Side-chain substitutions in a minibinder against an Aquimonas receiver domain protein

An arginine on a target helix stood out at the binding site, engaged at once by glutamate side chains and the loop backbone of a 78-residue minibinder. The target was a response regulator receiver domain-containing protein from Aquimonas, and the sequence used may be one domain of it. All structures and binding outcomes here were computed, and none was measured.

Target sequence: MSGDKGQGLRLLHVEDDPAIRAIARIALTQVGQFTLLSCASGAEALENAPGFDPHILLLDVMMPGMDGPTTLRGLAGRMPLEDRLVMFMTAKVQPSDIEAYRAEGAQGVIIKPFDAMRLYRTVLDEWEALRERRSRA

Starting binder: SLEEEIKKALKQTKKEYRKYLKAKREGKPKEEVERYYNNFLYALADYVALLEKRAGRELSSEEIARVRKEVMEEVESE

The two are predicted to dock like this:
Amino acid sequence: MSGDKGQGLRLLHVEDDPAIRAIARIALTQVGQFTLLSCASGAEALENAPGFDPHILLLDVMMPGMDGPTTLRGLAGRMPLEDRLVMFMTAKVQPSDIEAYRAEGAQGVIIKPFDAMRLYRTVLDEWEALRERRSRA
Amino acid sequence: SLEEEIKKALKQTKKEYRKYLKAKREGKPKEEVERYYNNFLYALADYVALLEKRAGRELSSEEIARVRKEVMEEVESE
């Protein structure tokens, strides 16, 4: 069972912007207490995610070269994703985009900029919701 | 220059932390105090990103925590 701030949960964060990676690292490891792997690109995530074995994947949607959805599809070919939480992070929110992200396998979307004091809670709530859905299915 | 950017980011980070301390001292509502701390963390992240650019590598969570504590201590000692 994870702790109240994400203790014991491994979280992969994929984001090309170094300032956004820094704020996410602060939000997830100092405000929250997740075990974090930060990747600067989809390619880095594909290489390192299987060995890290994340419970939770936070993937920026818009990245140079390999975007978030493409990264997710690549990860699906390298590791099982069924019991892992996948969330996309995006600055843009249109109803059709959200439906497309869910069709790609994401259980939720985080809008940037996020509240650094609340990000860990948002992720934990979605993690617990996923766990509850899986136990009832 | 990068050094000028770093100095500006540090100054802004300290400014945001002072706003947080002021709100906390004045007993502002918890939600408002948290907004000030959020602003401080974002300024800190900008500062950290510039330090990473100078160092040519990412800072670990422990290194970032040390940077944060140093900023907080410098302001509190004023």
């Amino acid at each position: 069972m994870s702790g109240d701030k994400g203790q014991g949960l491994r979280l992969l964060h994929v984001e090309d912007d170094p300032a956004i990676r820094a704020i996410a690292r602060i939000a997830l490891t100092q405000v929250g207490q997740f075990t974090l792997l930060s990747c600067a690109s989809g390619a880095e995530a594909l290489e390192n995610a299987p060995g890290f074995d994340p419970h939770i994947l936070l993937l920026d949607v818009m990245m140079p070269g390999m975007d978030g959805p493409t990264t997710l599809r690549g990860l699906a070919g390298r590791m099982p994703l069924e019991d892992r939480l996948v969330m996309f992070m995006t600055a843009k929110v249109q109803p059709s985009d959200i439906e497309a992200y869910r069709a790609e396998g994401a259980q939720g979307v985080i809008i940037k900029p996020f509240d650094a004091m609340r990000l860990y809670r948002t992720v934990l709530d979605e993690w617990e919701a996923l766990r509850e859905r899986r136990s009832r299915a | 220059s990068l050094e000028e950017e770093i100095k500006k980011a540090l100054k802004q980070t300290k400014k945001e932390y002072r706003k947080y301390l002021k709100a906390k001292r004045e007993g502002k509502p918890k939600e408002e105090v948290e907004r000030y701390y959020n602003n401080f963390l974002y300024a800190l992240a900008d500062y950290v990103a510039l330090l990473e650019k100078r160092a040519g590598r990412e800072l670990s969570s422990e290194e970032i925590a040390r940077v944060r504590k140093e900023v907080m201590e410098e302001v509190e000692s004023e």

That arginine, R25, shared its helix with target A19, A22, I23, I26 and Q30, while a target loop from P113 to R118 formed the other part of the site. The binder met this surface with its second helix, the following loop and its third helix. Each variant was built on the best design so far and compared with it.

The first variant combined E to A at position 34 with Y to R at position 42, both in helix 2. E34 had formed a salt bridge with target R118, while Y42 had rested on target I23 and hydrogen-bonded to the F114 backbone. The result was predicted to be a far poorer binder than the starting design. No reliable pose emerged, leaving the cause unresolved.

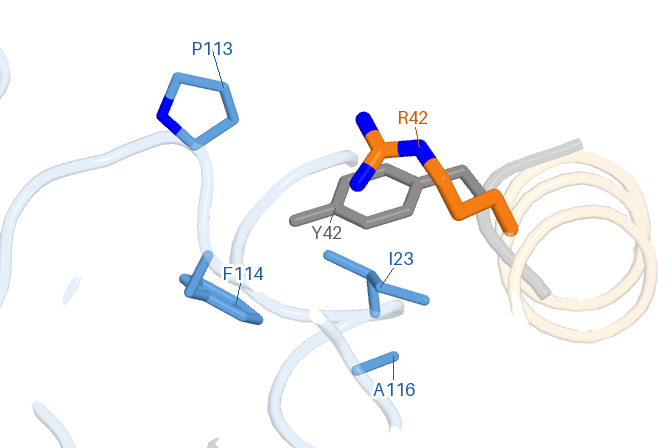
Y to R at position 42, with the old side chain gray, the new one orange, and target I23, P113, F114 and A116 blue. Here and below, any dashes link polar atoms that lie close in one sampled model; a bond that most other predictions lack is treated as absent in the text.

Y to F at position 42 came with L to I at position 59, a loop residue whose backbone had hydrogen-bonded to target R25. The computed call was worse. F42 stayed against target I23 but lacked the hydroxyl to bond with F114, and I59 only grazed target R25. Either missing hydrogen bond could have contributed.

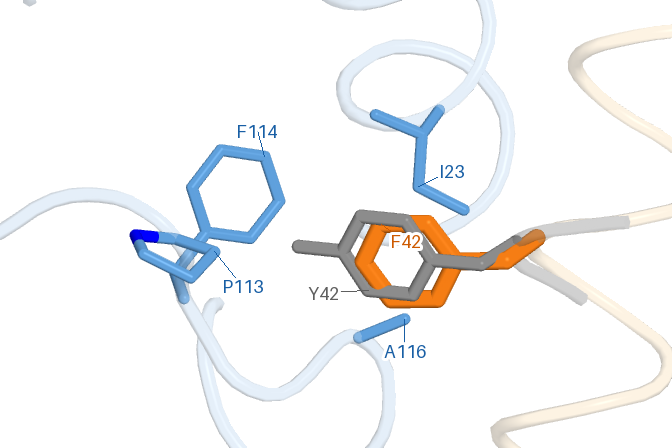
Y to F at position 42, beside target I23, P113, F114 and A116.

Next, A to Q at position 45 accompanied L to T at position 59 in the loop. A45, in helix 2, had sat against target A22 and I23. The predicted verdict was strongly unfavorable. The binder could not be placed with confidence, though glutamine may have been too large for the space alanine occupied.

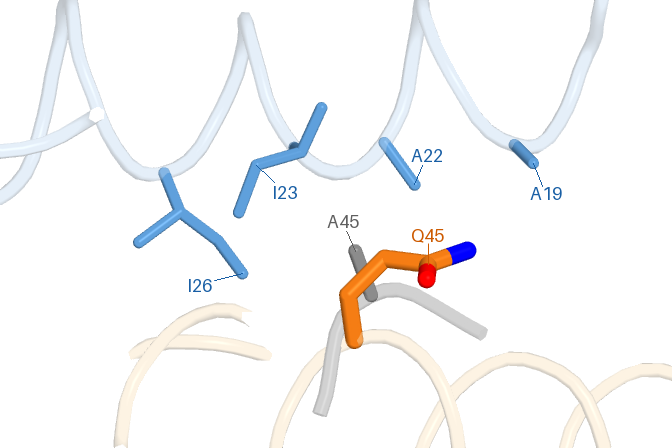
A to Q at position 45, beside target A19, A22, I23 and I26.

L to D at position 41 was paired with D to E at position 46, both in helix 2. L41 had bridged target I26 and A116, whereas D46 had scarcely reached target A19. The variant was modelled as a much poorer binder. D41 lay against target I23 and A116, and E46 remained peripheral. Placing a carboxylate among nonpolar side chains was the likely cost.

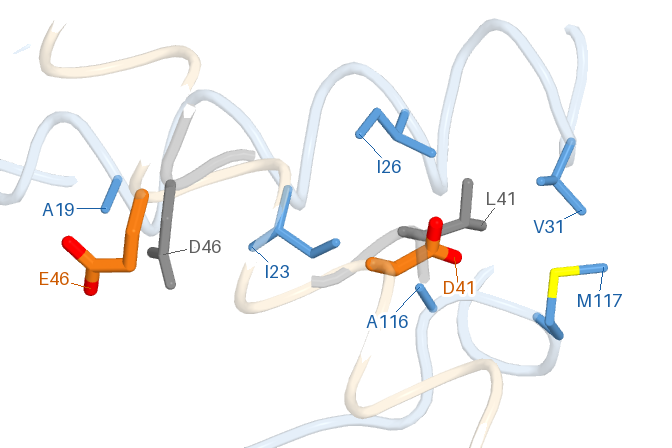
L to D at position 41 and D to E at position 46, near target A19, I23, I26 and A116.

Y to M at position 37, in helix 2, came with R to M at position 68, in helix 3. Y37 had leaned on target M117, and R68 had hydrogen-bonded to target Q30. The computed call was better, and both substitutions were carried forward. M37 kept the M117 contact, M68 only brushed Q30, and binder I64 gained packing against Q30, although binder S61 lost its hydrogen bond to target T29. Flexible methionine may have fitted M117 more easily than a rigid ring, but neither substitution was tested alone.

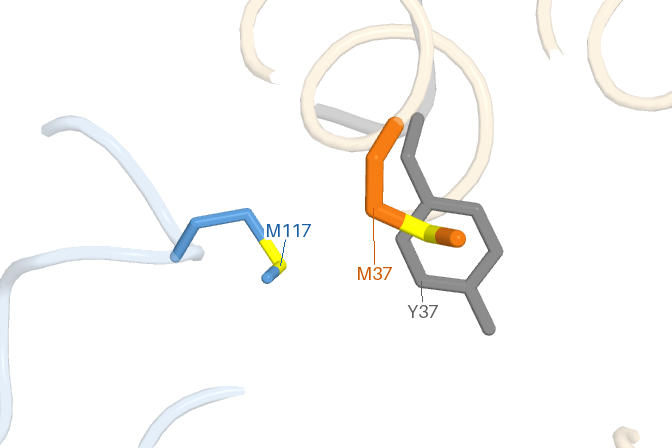
Y to M at position 37, beside target M117.

On this new background, L to D at position 41 was combined with I to M at position 64. L41 had contacted target I26, A116 and M117, and I64, in helix 3, had met target I26 and Q30. The predicted verdict was strongly unfavorable. No dependable pose was found, but the recurrence of D41 again suggested that charge suited this nonpolar patch poorly.

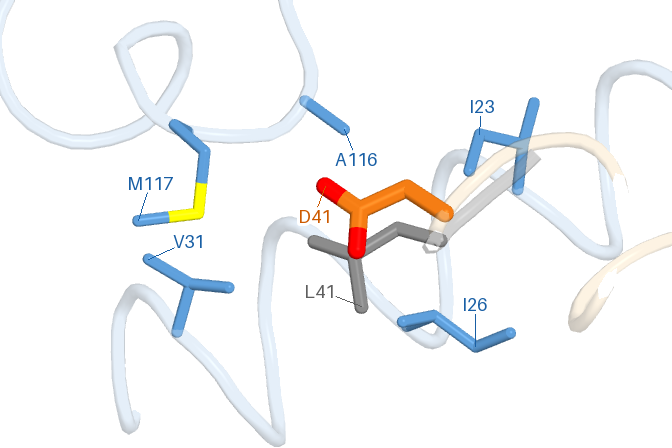
L to D at position 41, with the variant laid onto the earlier design's pose, near target I23, I26, A116 and M117.

Y to W at position 42 was joined by L to R at position 44, also in helix 2. Y42 had touched target I23 and A116 while bonding to the F114 backbone, and L44 had covered target I26. Binding was expected to be far weaker than for the best design so far. W42 kept the hydrogen bond and met target I23, P113 and F114, but R44 hardly reached I26, and binder E52 lost its salt bridge to target R25. The larger ring or the new charge may have displaced the helix.

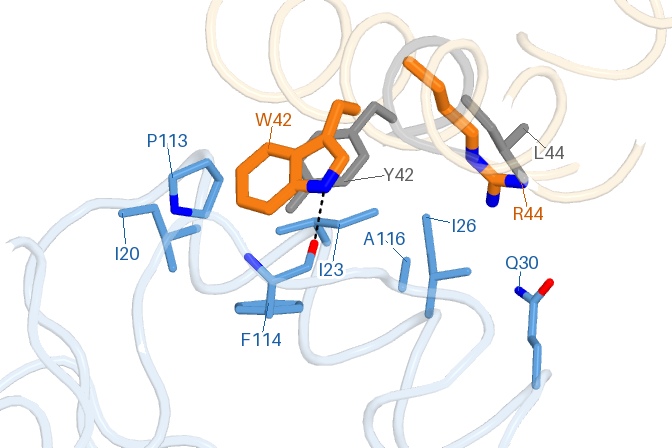
Y to W at position 42 and L to R at position 44, near target I23, I26, P113 and F114.

Another variant carried N to S at position 38 and L to F at position 41. N38, in helix 2, had lain against target D115 and hydrogen-bonded to the A116 backbone, beside the nonpolar patch held by L41. The computed call was far worse. S38 lost that bond, while F41 retained the leucine's partners and added target V31. Serine was probably too short to replace asparagine, although the bulk of the ring could also have mattered.

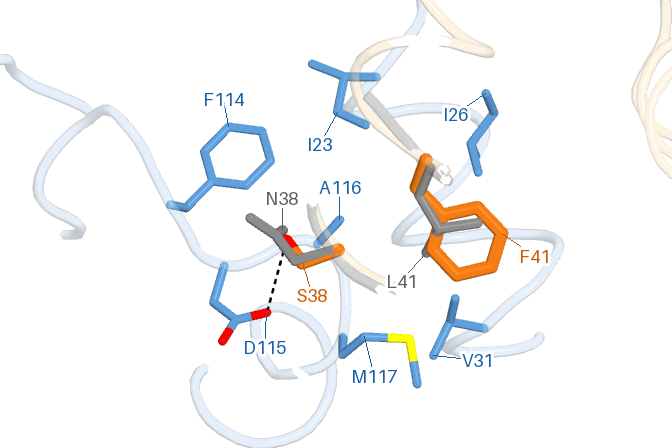
L to F at position 41 and N to S at position 38, near target I26, V31, D115, A116 and M117.

E to R at position 52, in helix 2, came with A to I at position 65, in helix 3. E52 had formed a salt bridge with target R25, and A65 had only skimmed target Q30. The predicted verdict was strongly unfavorable. I65 settled against Q30, but R52 lay on target P18, close to the positive R21, and binder L44 and A45 lost contacts along the target helix. Trading attraction for repulsion was a plausible cause.

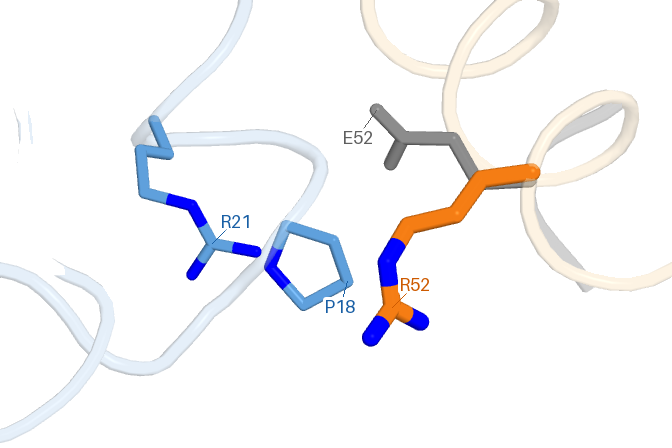
E to R at position 52, with the old binder laid onto the new pose, near target P18 and R21.

N to L at position 38 and L to M at position 44 replaced the residues that had bonded to the target A116 backbone and covered target I26, respectively. The pair was predicted to give a far poorer binder. M44 still met I26, and L38 rested on target A116 and M117, but binder L41 lost touch with A116. As with serine, the missing hydrogen bond at position 38 offered a likely explanation.

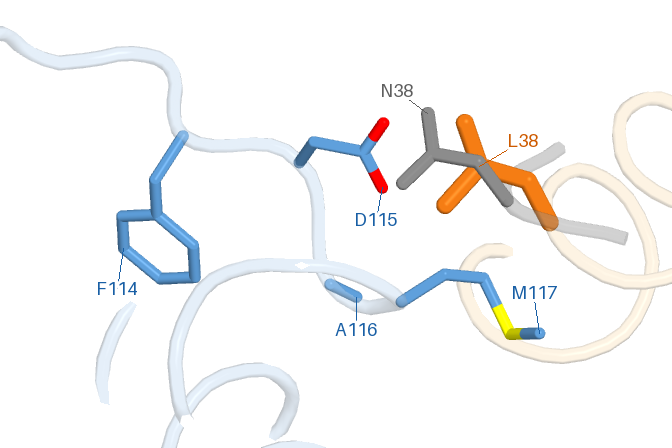
N to L at position 38, beside target F114, D115, A116 and M117.

E to L at position 34 was tested with A to L at position 65, at the margin of target Q30. E34 had paired with target R118 while lying near the like-charged D115. The computed call was far worse. L34 made only glancing contact with target M117 and R118, and L65 gained packing on Q30 as binder I64 lost it. The salt bridge may have been worth more than any relief from repulsion.

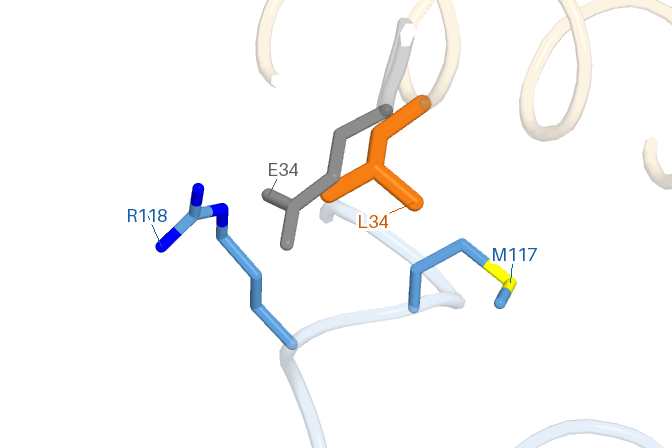
E to L at position 34, beside target M117 and R118.

L to V at position 44 accompanied V to K at position 48, a turn further along helix 2. L44 had lain on target I26, and V48 had scarcely met target R25. The predicted verdict was strongly unfavorable. V44 kept the I26 contact and K48 reached target A22, but binder E52 no longer paired with R25. The lysine may have competed for that glutamate or repelled the arginine.

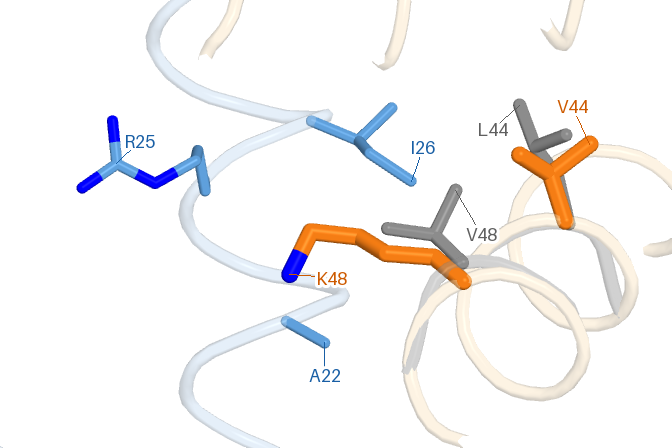
V to K at position 48 and L to V at position 44, near target A22, R25 and I26.

A to L at position 49, in helix 2, was combined with E to D at position 73, in helix 3. A49 had only grazed target A22, and E73 had no lasting target contact. The variant was predicted to be a better binder and became the best design so far, with both substitutions retained. L49 covered target P18 and A19, while D73 stayed out of the interface. The added nonpolar contact was the likelier source of the gain, which came despite the loss of a salt bridge between binder E58 and target R25.

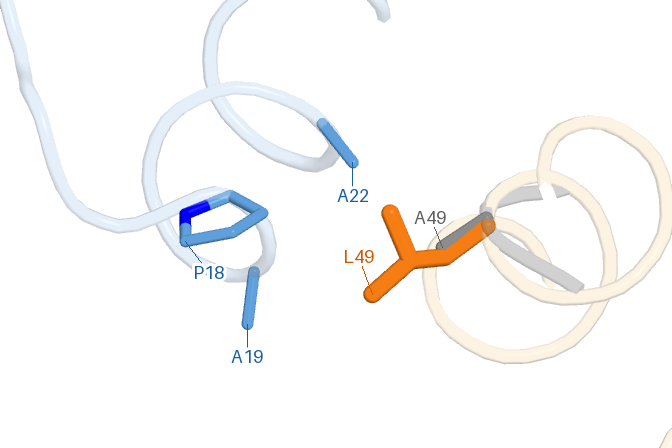
A to L at position 49, beside target P18, A19 and A22.

A to T at position 45 then came with E to D at position 58, in the loop. A45 had nestled against target A22 and I23, and E58 had formed a salt bridge with target R21 while lying along R25. The computed call was worse. T45 kept its partners, but D58 lost the salt bridge, and binder L49 shifted from target P18 toward A22. Crowding by the branched threonine or the shorter reach of aspartate could have been responsible.

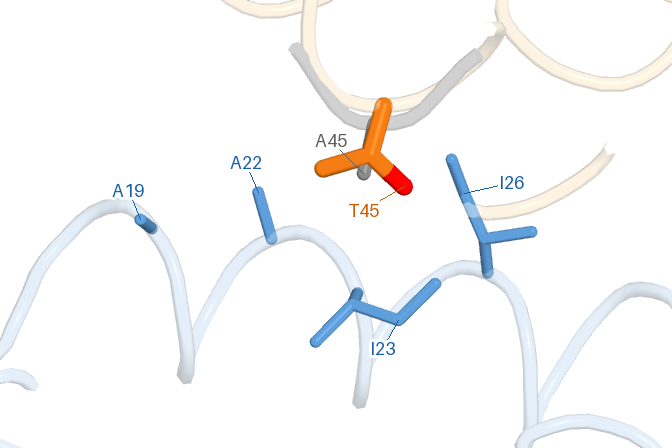
A to T at position 45, beside target A19, A22, I23 and I26.

K to L at position 14, in helix 1, was paired with A to G at position 65. K14 had made no persistent target contact, and A65 had just brushed target Q30. The predicted verdict was neutral, and neither substitution was kept. The new residues were equally remote, which probably explained the tolerance.

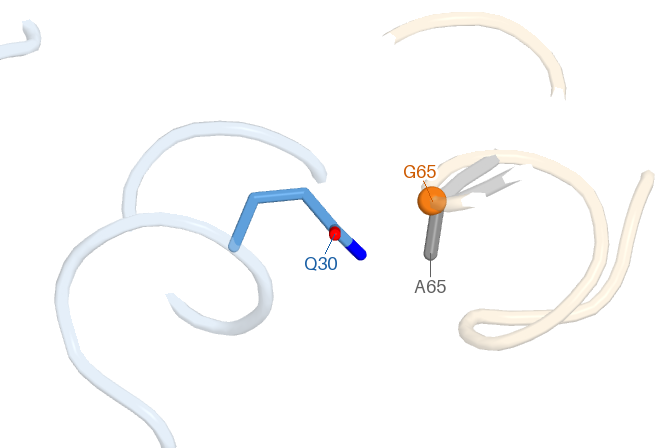
A to G at position 65, beside target Q30.

A to L at position 45, facing target A22 and I23, was tried with E to D at position 58, the partner of target R21 and R25. The variant was modelled as a much poorer binder. This time D58 formed salt bridges with both arginines. L45 still met A22 and I23, but binder N38, L41 and L49 lost packing on target D115, A116 and P18, respectively. The leucine may have wedged helix 2 away from the target.

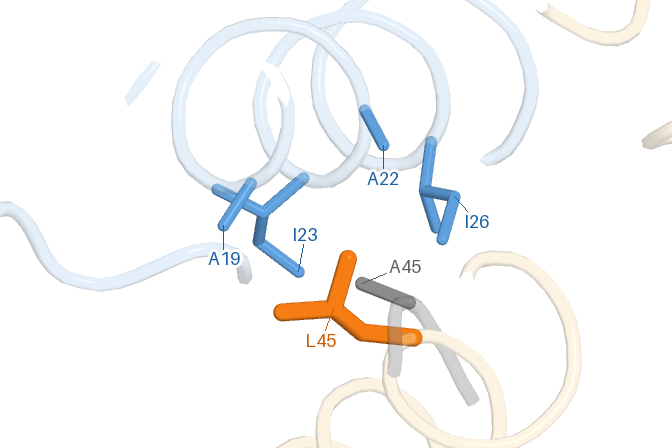
A to L at position 45, beside target A19, A22, I23 and I26.

L to Y at position 49 accompanied I to N at position 64. L49 had covered target P18 and A19, and I64 had pressed against target Q30. The computed call was worse. Y49 retained only P18, and the polar N64 made merely faint contacts. Reduced packing at either position could have outweighed the restored salt bridge between binder E58 and target R25.

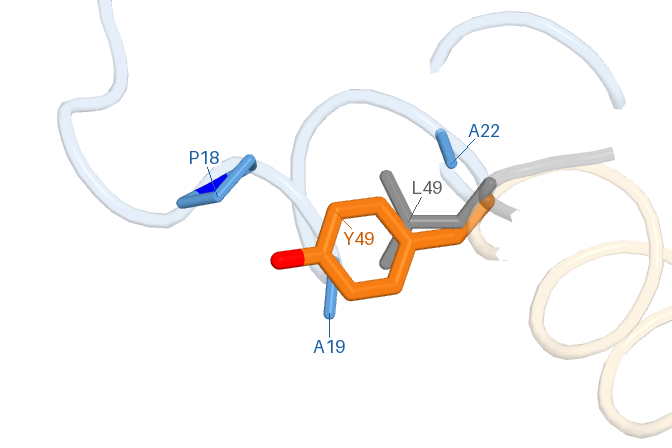
L to Y at position 49, beside target P18, A19 and A22.

L to M at position 49, over target P18 and A19, was combined with E to R at position 52, the salt-bridge partner of target R25. The predicted verdict was unfavorable. M49 kept the leucine's contacts and added target A22, whereas R52 lost the salt bridge and again approached target R21. The charge reversal therefore seemed the likelier liability.

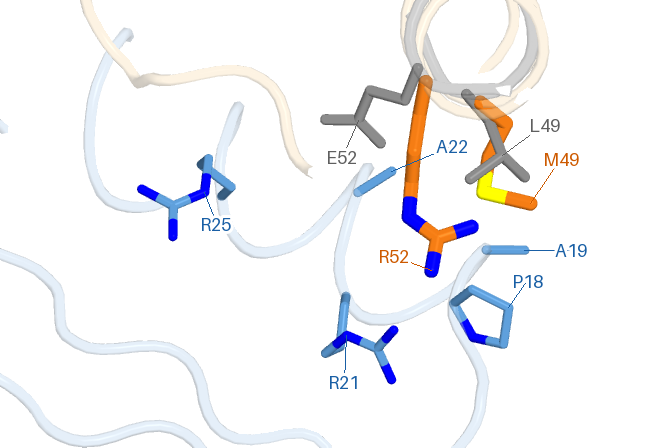
L to M at position 49 and E to R at position 52, near target P18, A19, R21, A22 and R25.

K to E at position 11, in helix 1, came with A to G at position 65. K11 had no stable partner on the target, and A65 had lain at the fringe of target Q30. Predicted binding was on par with the best design so far, which remained in place. Neither new residue gained a contact, and although binder E58 regained its salt bridge to target R25, no benefit was apparent.

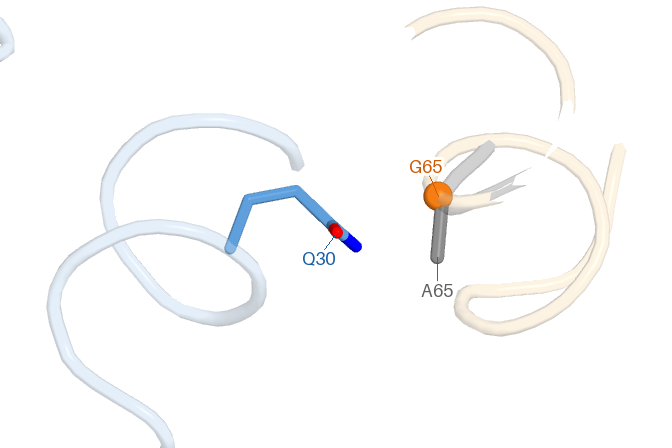
A to G at position 65, next to target Q30.

The best design overall carried Y to M at position 37, A to L at position 49, R to M at position 68 and E to D at position 73. It was predicted to bind far better than the starting design, with a confidently modelled interface in which M68 rested against target Q30.

Final binder: SLEEEIKKALKQTKKEYRKYLKAKREGKPKEEVERYMNNFLYALADYVLLLEKRAGRELSSEEIARVMKEVMDEVESE

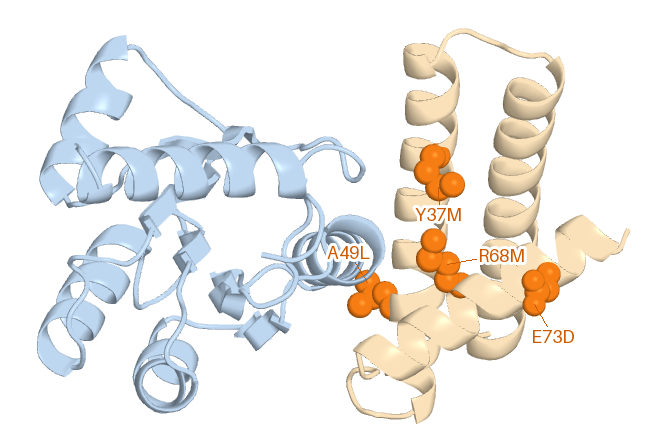
The whole final complex, with the target pale blue, the binder pale orange and the side chains that differ from the start as orange spheres.

Taken together, the predictions favored a binder helix with a closely fitted nonpolar face: leucines at positions 41 and 44 over target I26, a small alanine at 45 against target A22 and I23, and leucine at 49 over target P18 and A19. Methionines at 37 and 68, facing target M117 and Q30, were favored as a pair, with binder I64 also packing on Q30. The target loop appeared to want hydrogen bonds to its backbone, supplied by binder N38 and Y42. Glutamates at binder positions 34, 52 and 58 matched target R118, R25 and R21, respectively.

Because substitutions came in pairs, these preferences remained inferences. Within that limit, the predictions argued against charge at binder positions 41 and 44, anything larger than alanine at 45, positive side chains at 48 and 52 near the target arginines, and giving up the polar bonds at 34, 38 and 42 for nonpolar side chains.